# A nanobody against an antibiotic biosynthesis monooxygenase

The binder covers a surface where helices, strands and loops meet on an antibiotic biosynthesis monooxygenase from Alcaligenaceae. This patch mixes aromatic and aliphatic side chains with charges of both signs, and the binder, a nanobody, reaches it mainly through its CDR3 loop. All structures and shifts in binding described here are computed, and none has been checked by measurement.

Target sequence: MFVNLIYFPEIKKGKEEAFLAWFDESNRRLSSFPGFVRRTLLEPVSAGQYVGLIEHASKKTFMDMHHSPTQAELRMLGRSIFDGEPDPQFYEIVRGV

Starting nanobody: QVQLVETGGGLVQAGGSLRLSCAASGRTFSIATMAWFRQAPGTEREFVALINRDGSTKYADSVKGRFVISRDNDKNMAYLQMNSLKSEDTAIYYCGASIYDAFGYGYHEGYYAYWGQGTQVTVSS

Predicted starting complex, target first:
């Protein structure tokens, strides 16, 4: 199972509500793609950044979704929310329950 | 559809400079991001630099301050100026392209739909 951990940059002043709505809309629009497992937003327990936890059946199914016009549109909308760009890190799950 | 061709590779002494070119043809109007990746024998293909349509750039830490990526949208060209070359820069250099804005994903080779065949860069000590 493929995991994308997205470290979101600083949210522009006054845009936190827009960020949360944007993440929820992304979940709604991307959940119908083949290989979708789950999308979760993590808030830091202490000081830090929001983290998106994105799970897909495989890297291939994630990349097929990522290359879609739907994903491209959501990235464009995200540009107005952040001071900077997200930092996605890719993983494979090798242990779990 | 987009085709990419890299040129400008070769043998160069450590401390020297080299300029790579990537020529795009086909449906080039749709290209949003162009990038250089490299692959040394026995390793995975690694990110070097990217440039977006608006001219914004990103670099791998290992090449920051030494390499400069640029593009000429009128000629559908991307360039990689490589200065202060080291033996660890020895690799096949690949040009990649995507029709979508990278927005943080440009470090990952899977983001790019189109690739050239590569050009060899060899840095001798």
């Amino acid at each position: 199972m493929f995991v994308n951990l997205i470290y979101f940059p600083e949210i522009k002043k006054g845009k936190e509500e827009a960020f949360l709505a944007w993440f929820d809309e992304s979940n709604r629009r991307l959940s119908s793609f083949p290989g979708f497992v789950r999308r979760t937003l993590l808030e830091p327990v202490s000081a830090g950044q929001y983290v998106g936890l994105i799970e897909h059946a495989s890297k291939k199914t994630f990349m097929d979704m990522h290359h879609s016009p739907t994903q491209a549109e959501l990235r464009m909308l995200g540009r107005s929310i952040f001071d900077g760009e997200p930092d996605p890190q890719f993983y494979e799950i090798v242990r779990g329950v | 559809q987009v085709q990419l061709v890299e040129t400008g590779g070769g043998l160069v002494q450590a401390g020297g400079s080299l300029r790579l070119s990537c020529a795009a043809s086909g449906r080039t109007f749709s290209i949003a991001t162009m990038a250089w990746f490299r692959q040394a024998p026995g390793t995975e293909r690694e990110f070097v630099a990217l440039i977006n349509r608006d001219g914004s750039t990103k670099y791998a830490d290992s090449v920051k301050g030494r390499f400069v990526i640029s593009r000429d949208n009128d000629k559908n060209m991307a360039y990689l100026q490589m200065n202060s070359l080291k033996s660890e820069d020895t690799a096949i250099y690949y040009c990649g392209a995507s029709i979508y804005d990278a927005f943080g994903y440009g470090y990952h080779e899977g983001y790019y739909a189109y690739w050239g065949q590569g050009t060899q860069v060899t840095v001798s000590s």

Residues are numbered sequentially along each chain, without an antibody numbering scheme. Each round changes the binder and compares the result with the parent sequence, the best design up to that point.

## Round 1. Position 102

Changing alanine 102 to proline probably leaves the binder holding the target less tightly, according to the prediction. In the parent, this CDR3 alanine only grazes the target's Arg75. The variant has no reliable bound model, so contacts cannot explain the loss, and the starting design remains the parent.

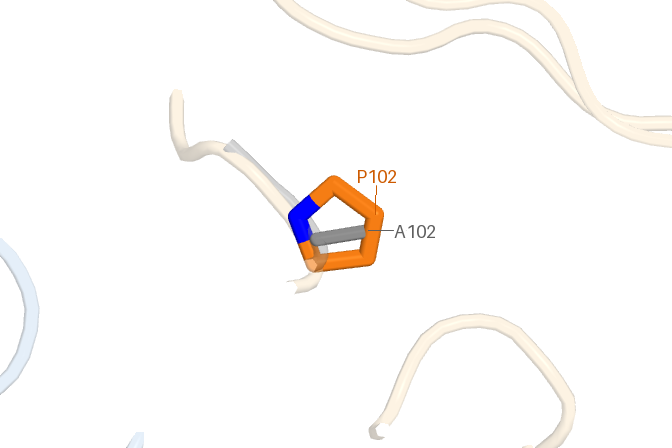
Alanine 102 to proline is overlaid on the parent's pose, with the old side chain gray, the new one orange and no target residue (blue in these close-ups) near enough to draw. Here and below, any dashes link polar atoms that lie close in one sampled model; the text goes by what most predictions agree on, which may be fewer bonds.

## Round 2. Position 103

Once phenylalanine 103 is changed to leucine, predicted affinity is lower. The parent's ring lies against the target's Arg75, Gly78, Arg79, Phe82, Glu85 and Pro86. Leucine is also hydrophobic, but smaller and not flat, and may fill this broad site poorly. The variant cannot be placed with confidence and is dropped.

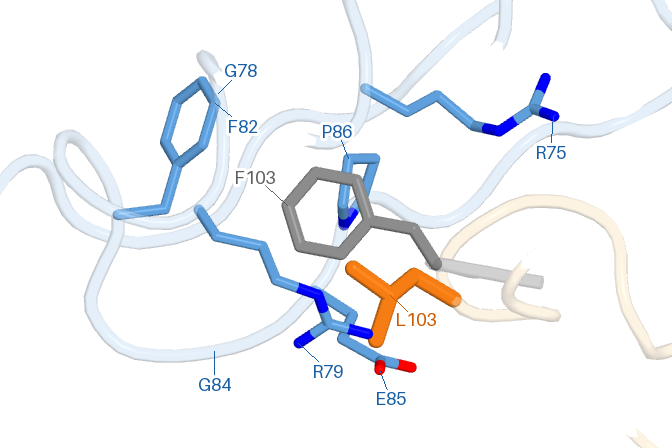
Phenylalanine 103 to leucine is overlaid on the parent's pose among the target's Arg75, Arg79, Phe82 and Pro86.

## Round 3. Positions 103 and 105

Put simply, changing phenylalanine 103 to glutamate and tyrosine 105 to leucine makes the binder stick less tightly in the prediction. The parent's Tyr105 hydrogen-bonds to the target's Asn4 and rests against Phe62, His66, Pro88 and Phe90. Both rings are removed and no dependable pose emerges, so the changes cannot be weighed separately. Neither is kept.

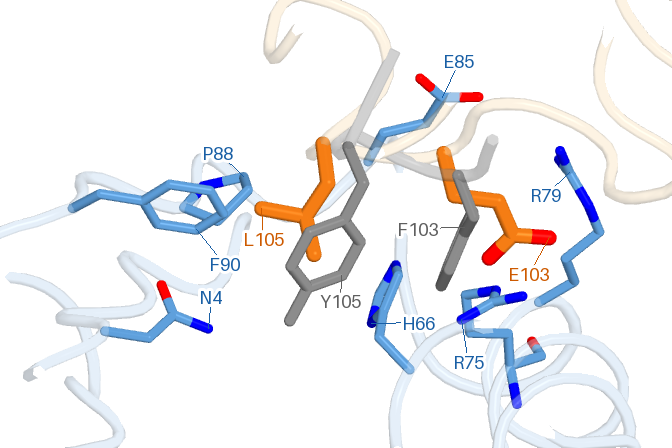
Phenylalanine 103 to glutamate and tyrosine 105 to leucine are overlaid on the parent's pose near the target's Asn4, Arg79, Glu85 and Phe90.

## Round 4. Position 110

What changing glycine 110 to valine produces is much tighter predicted binding. Glycine offers only a backbone hydrogen bond to the target's His67. Valine keeps it and adds packing against the target's Lys59, Phe62, Met63 and Phe90, which suggests that it fills a vacant hydrophobic patch.

Elsewhere, the binder's Glu109 gains a salt bridge to the target's Lys59, and its Ala113 settles against His67. The binder's Lys58 loses its salt bridge to Glu85, and its Tyr100 leaves Pro69. This variant becomes the parent sequence.

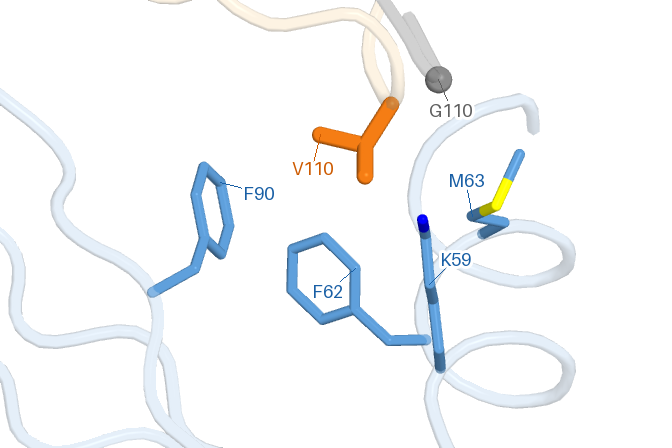
Glycine 110 to valine is shown beside the target's Lys59, Phe62, Met63 and Phe90.

## Round 5. Positions 105 and 113

With tyrosine 105 changed to phenylalanine and alanine 113 to leucine, the binder is predicted to fall far short of the parent sequence. Phenylalanine lacks the hydroxyl for bonding to the target's Asn4, while leucine may crowd the target's His67, which alanine already touches. Without a trustworthy pose, either could be responsible, and both are discarded.

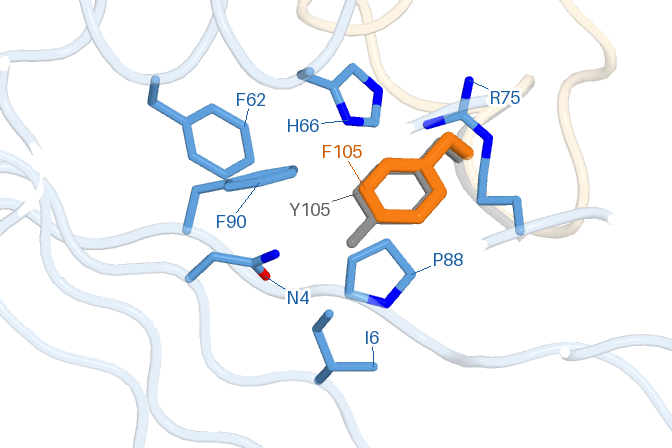
Tyrosine 105 to phenylalanine is shown near the target's Asn4, His66, Pro88 and Phe90.

## Round 6. Positions 101 and 105

The binder is altered by changing aspartate 101 to asparagine and tyrosine 105 to phenylalanine, and its predicted grip loosens greatly. The parent's Asp101 forms a salt bridge with the target's Arg79 and a backbone hydrogen bond to Arg75, though it lies near the like-charged Glu85. Neutral asparagine cannot make that bridge, and the hydroxyl at 105 is again missing. The bound arrangement is uncertain, and the parent stands.

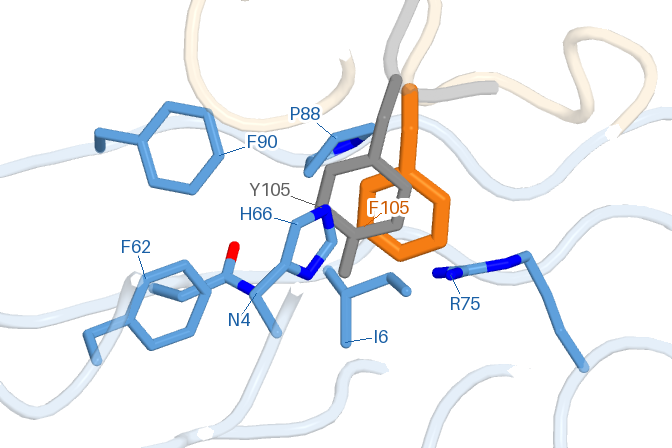
Tyrosine 105 to phenylalanine is drawn among the target's Asn4, Ile6, Phe62 and Phe90.

## Round 7. Positions 101 and 111

Changing aspartate 101 to asparagine and tyrosine 111 to arginine probably leaves the binder much more weakly bound, by the computed result. The parent's Tyr111 only brushes the target's His66 and His67. The pair removes a negative charge and adds a positive one, which may suit the target's arginine-bearing helix poorly. No credible pose tests this idea, and the pair is dropped.

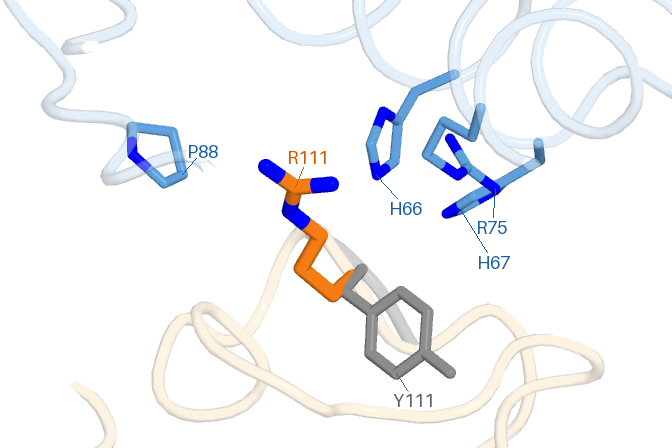
Tyrosine 111 to arginine is overlaid on the parent's pose near the target's His66, His67, Arg75 and Pro88.

## Round 8. Positions 108 and 110

Once histidine 108 is changed to aspartate and valine 110 to proline, expected affinity is far lower. The parent's His108 hydrogen-bonds to the backbone of the target's Pro88 and leans on Phe90. Aspartate has no ring for such packing, and proline could distort the backbone that meets the target's His67. The variant finds no settled pose, and neither change is retained.

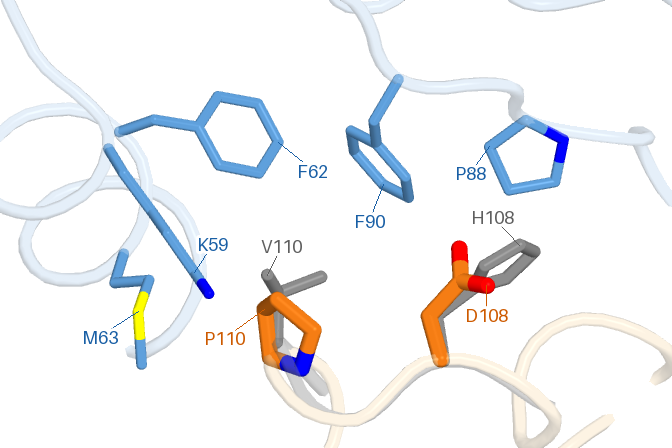
Histidine 108 to aspartate and valine 110 to proline are overlaid on the parent's pose by the target's Phe62, Met63, Pro88 and Phe90.

## Round 9. Position 111

Put simply, changing tyrosine 111 to phenylalanine makes the modelled binder stick less tightly. Where tyrosine made only slight contact, phenylalanine packs against the target's His66 and forms a backbone hydrogen bond to His67. The binder's Lys58 also regains its bridge to the target's Glu85, and its Asp101 no longer sits close to that charge. These apparent gains do not explain the result, and tyrosine stays.

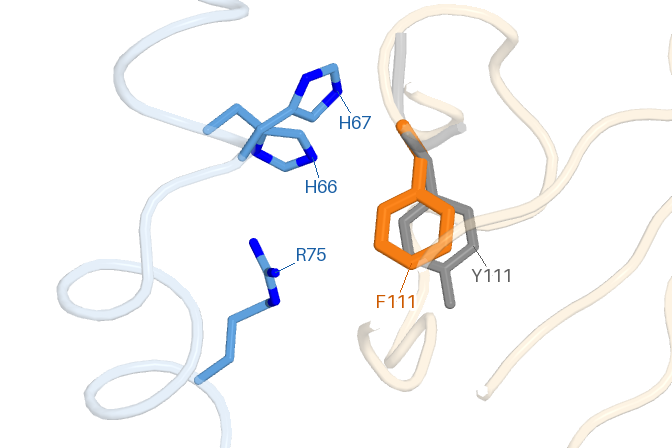
Tyrosine 111 to phenylalanine is shown beside the target's His66, His67 and Arg75.

## Round 10. Positions 103 and 104

What changing phenylalanine 103 to tyrosine and glycine 104 to phenylalanine produces is much weaker predicted binding. The parent's Gly104 makes a backbone hydrogen bond to the target's Glu85. A bulky side chain may not fit so close to the target, and the new hydroxyl at 103 needs room too. No convincing pose distinguishes these possibilities, and both changes are rejected.

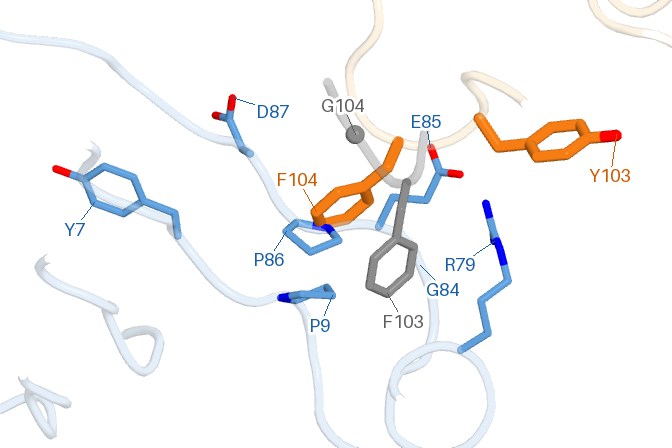
Phenylalanine 103 to tyrosine and glycine 104 to phenylalanine are overlaid on the parent's pose near the target's Arg79, Glu85, Pro86 and Asp87.

## Round 11. Position 101

With aspartate 101 changed to phenylalanine, the binder is expected to underperform the parent sequence by a wide margin. Although the variant's pose is unresolved, this single change suggests that the charge pairing with the target's Arg79 is worth more than relief from repulsion by Glu85. Aspartate is retained.

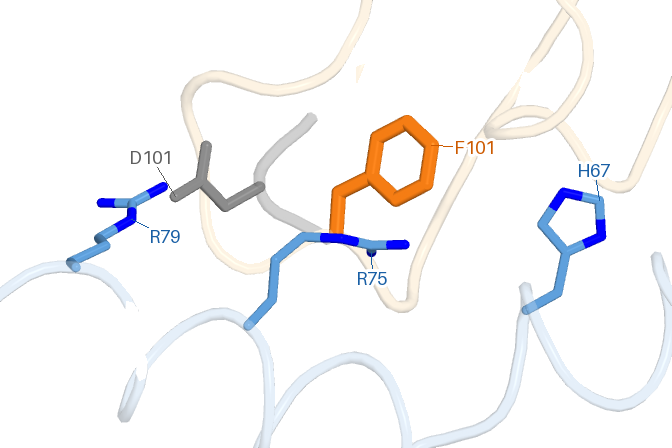
Aspartate 101 to phenylalanine is shown near the target's His67, Arg75 and Arg79.

## Round 12. Positions 102 and 103

The binder is altered by changing alanine 102 and phenylalanine 103 both to aspartate, and its computed grip loosens sharply. Acids might seem to suit the target's Arg75 and Arg79, but they also approach its Glu85, and the ring's packing is forfeited. With no firm pose, these remain possible causes only. The parent is unchanged.

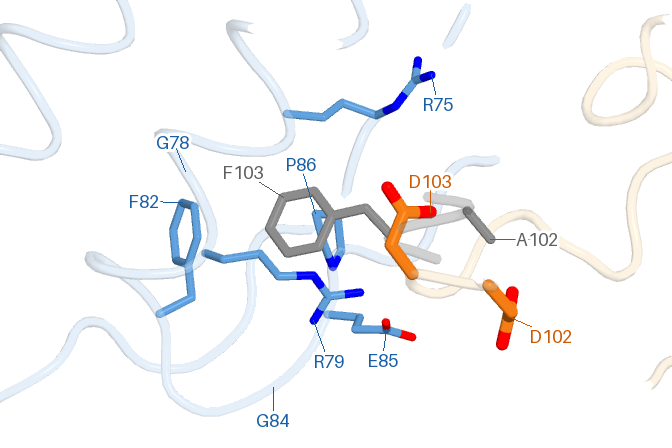
Aspartates replacing alanine 102 and phenylalanine 103 are overlaid on the parent's pose near the target's Arg75, Arg79, Phe82 and Glu85.

## Round 13. Positions 57 and 111

Changing threonine 57 to alanine and tyrosine 111 to histidine probably leaves the binder holding more tightly, according to the prediction. Position 57, in CDR2, has no steady target contact before or after. Histidine replaces tyrosine's glancing touch with a hydrogen bond to the target's His66 and a backbone bond to His67. Meanwhile, the binder's Asp101 loses both its backbone bond to the target's Arg75 and its closeness to Glu85.

A compact polar ring may suit His66, which phenylalanine could only pack against, but neither change is tested alone. Both enter the parent sequence.

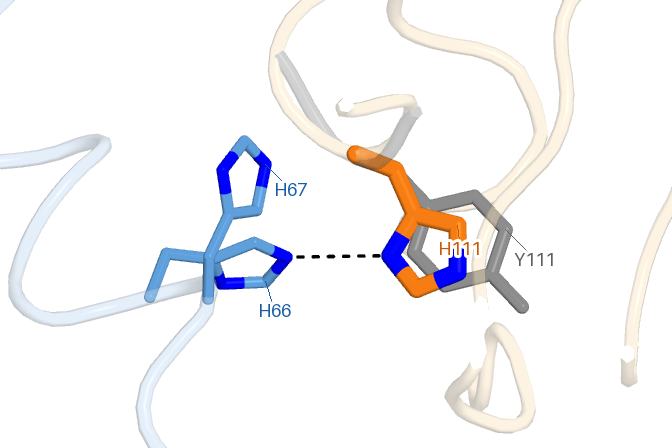
Tyrosine 111 to histidine is shown beside the target's His66 and His67.

## Round 14. Positions 105 and 112

Once tyrosine 105 is changed to phenylalanine and tyrosine 112 to arginine, predicted affinity is much lower. The parent's Tyr112 scarcely reaches the target's His67, whereas its Tyr105 bonds to Asn4 and packs against His66, Arg75, Pro88 and Phe90. The variant cannot be reliably positioned and is dropped. Repeated losses with phenylalanine 105 point to the hydroxyl, though a second change always accompanies it.

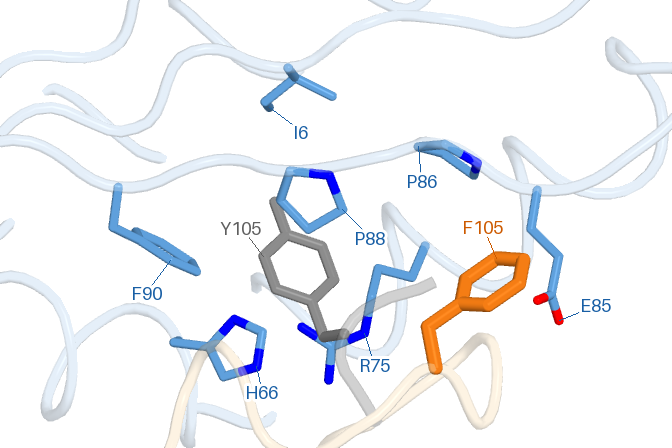
Tyrosine 105 to phenylalanine is overlaid on the parent's pose among the target's His66, Arg75, Pro88 and Phe90.

## Round 15. Position 108

Put simply, changing histidine 108 to glutamate is predicted to make the binder stick far less tightly. Like aspartate, charged glutamate cannot donate a hydrogen bond to the backbone of the target's Pro88 or lay a ring against Phe90. That plausibly explains the loss, although no dependable pose shows it. Histidine stays.

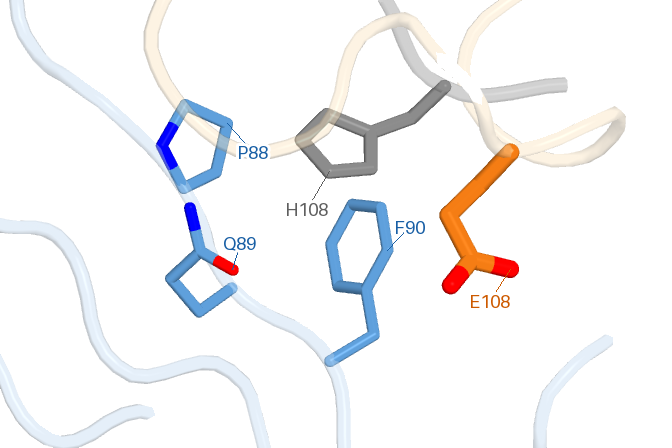
Histidine 108 to glutamate is shown beside the target's Pro88, Gln89 and Phe90.

## Round 16. Position 104

What changing glycine 104 to serine produces is far weaker computed binding, with no well-defined pose. Even a small side chain appears unwelcome where the binder's backbone bonds to the target's Glu85. Space may be short, or the loop may need backbone angles that favor glycine, which is kept.

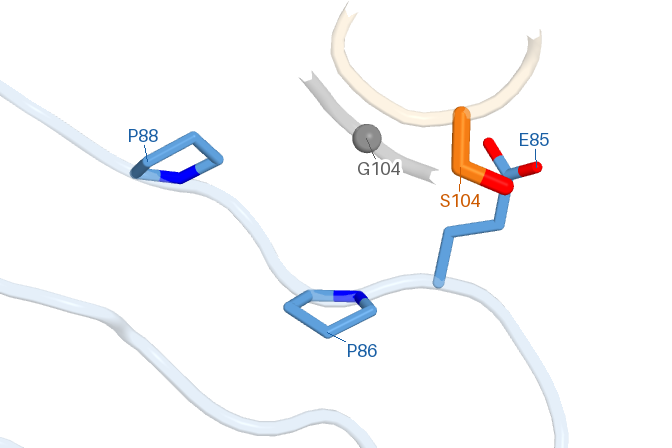
Glycine 104 to serine is overlaid on the parent's pose next to the target's Glu85, Pro86 and Pro88.

## Round 17. Position 101

With aspartate 101 changed to tyrosine, the binder is predicted to underperform the parent sequence. Tyrosine packs against the target's Met76 and Arg79, hydrogen-bonds to Glu85 and makes a backbone bond to Arg75. However, the salt bridge to Arg79 is gone, and the binder's Val110 loses touch with the target's Lys59. The new contacts seem to repay the lost charge only in part, so aspartate remains.

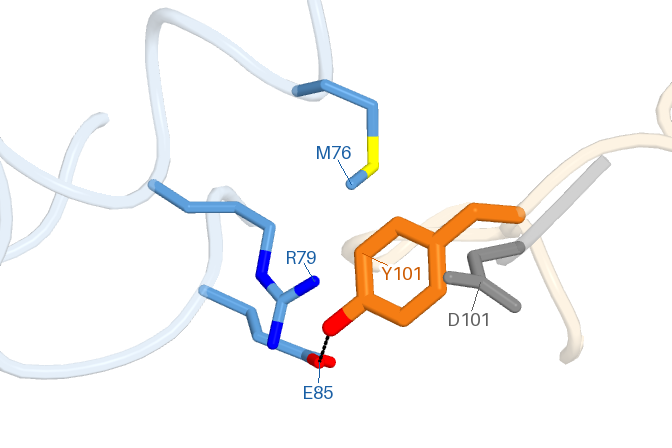
Aspartate 101 to tyrosine is shown among the target's Met76, Arg79 and Glu85.

## Round 18. Position 100

The binder is altered by changing tyrosine 100 to lysine, and its predicted grip loosens greatly. Tyrosine covers the target's His67, Ser68, Pro69 and Ala72. Lysine instead hydrogen-bonds to His66 and Gln71 and packs against His66 and Ala72, with its charge near Arg75. The binder's Asp101 and Ala102 gain backbone bonds to that arginine, yet repulsion and the loss of ring packing appear to dominate. Tyrosine is retained.

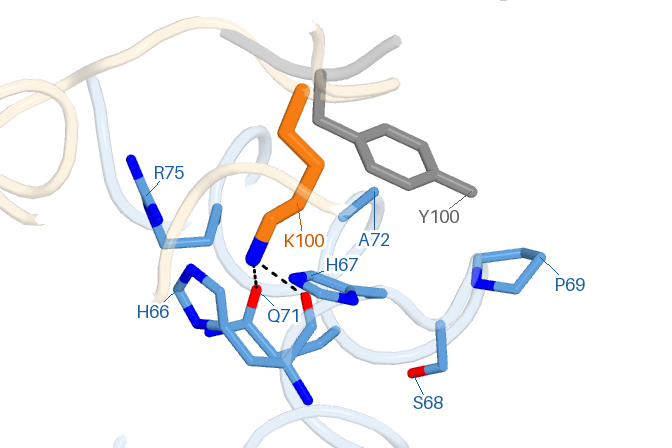
Tyrosine 100 to lysine is shown among the target's His66, Pro69, Gln71, Ala72 and Arg75.

## Round 19. Position 102

Changing alanine 102 to proline probably leaves the binder holding more tightly, by the computed result, and the change is kept. Proline only skims the target's Arg75, as alanine did, but the binder's neighboring Asp101 recovers its backbone bond to that residue. The same change lowered predicted binding in round 1. Proline's rigidity may help only once the intervening changes have shifted how the loop sits.

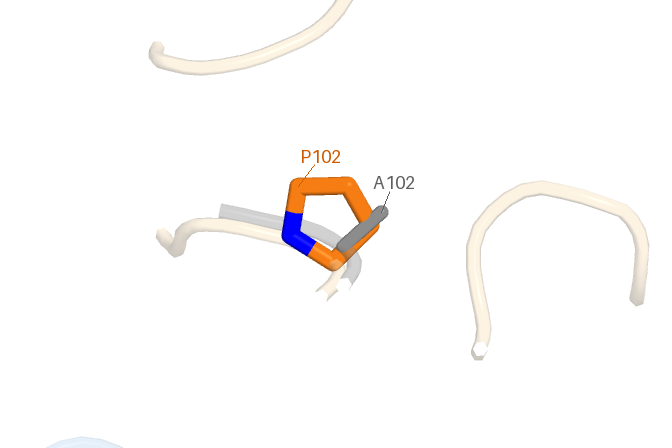
Alanine 102 to proline is shown with no target residue close enough to draw.

## What the target asks of a binder

The best design combines threonine 57 to alanine, alanine 102 to proline, glycine 110 to valine and tyrosine 111 to histidine. It is predicted to bind far better than the starting nanobody, and its interface is modelled with confidence.

Final sequence: QVQLVETGGGLVQAGGSLRLSCAASGRTFSIATMAWFRQAPGTEREFVALINRDGSAKYADSVKGRFVISRDNDKNMAYLQMNSLKSEDTAIYYCGASIYDPFGYGYHEVHYAYWGQGTQVTVSS

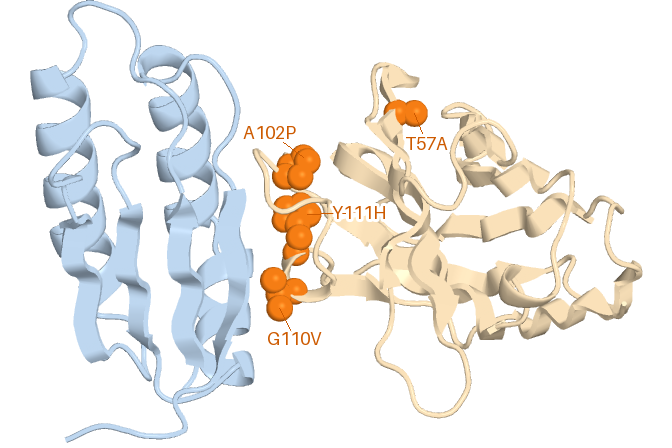
The whole final complex shows the target in pale blue and the binder in pale orange, with side chains that differ from the start as orange spheres.

The predictions favor a CDR3 with valine at 110 to fill the patch formed by the target's Phe62, Met63 and Phe90. They favor rings at 100, 103 and 108: tyrosine over the target's Pro69 and Ala72, phenylalanine between Arg79 and Pro86, and histidine against Pro88 and Phe90. The binder's position 101 prefers an acid facing the target's Arg79, and 104 prefers glycine. Tyrosine 105, bonded to the target's Asn4, and histidine 111, bonded to His66, are supported less directly, through paired changes. The binder's Lys58 and Glu109 add salt bridges to the target's Glu85 and Lys59, although neither is tested, and proline 102 helps only in the later sequence.

The predictions disfavor acids in place of the rings at 103 and 108, lysine at 100 near the target's Arg75, a side chain at 104, and loss of the charge at 101, even when the replacement appears to make more contacts.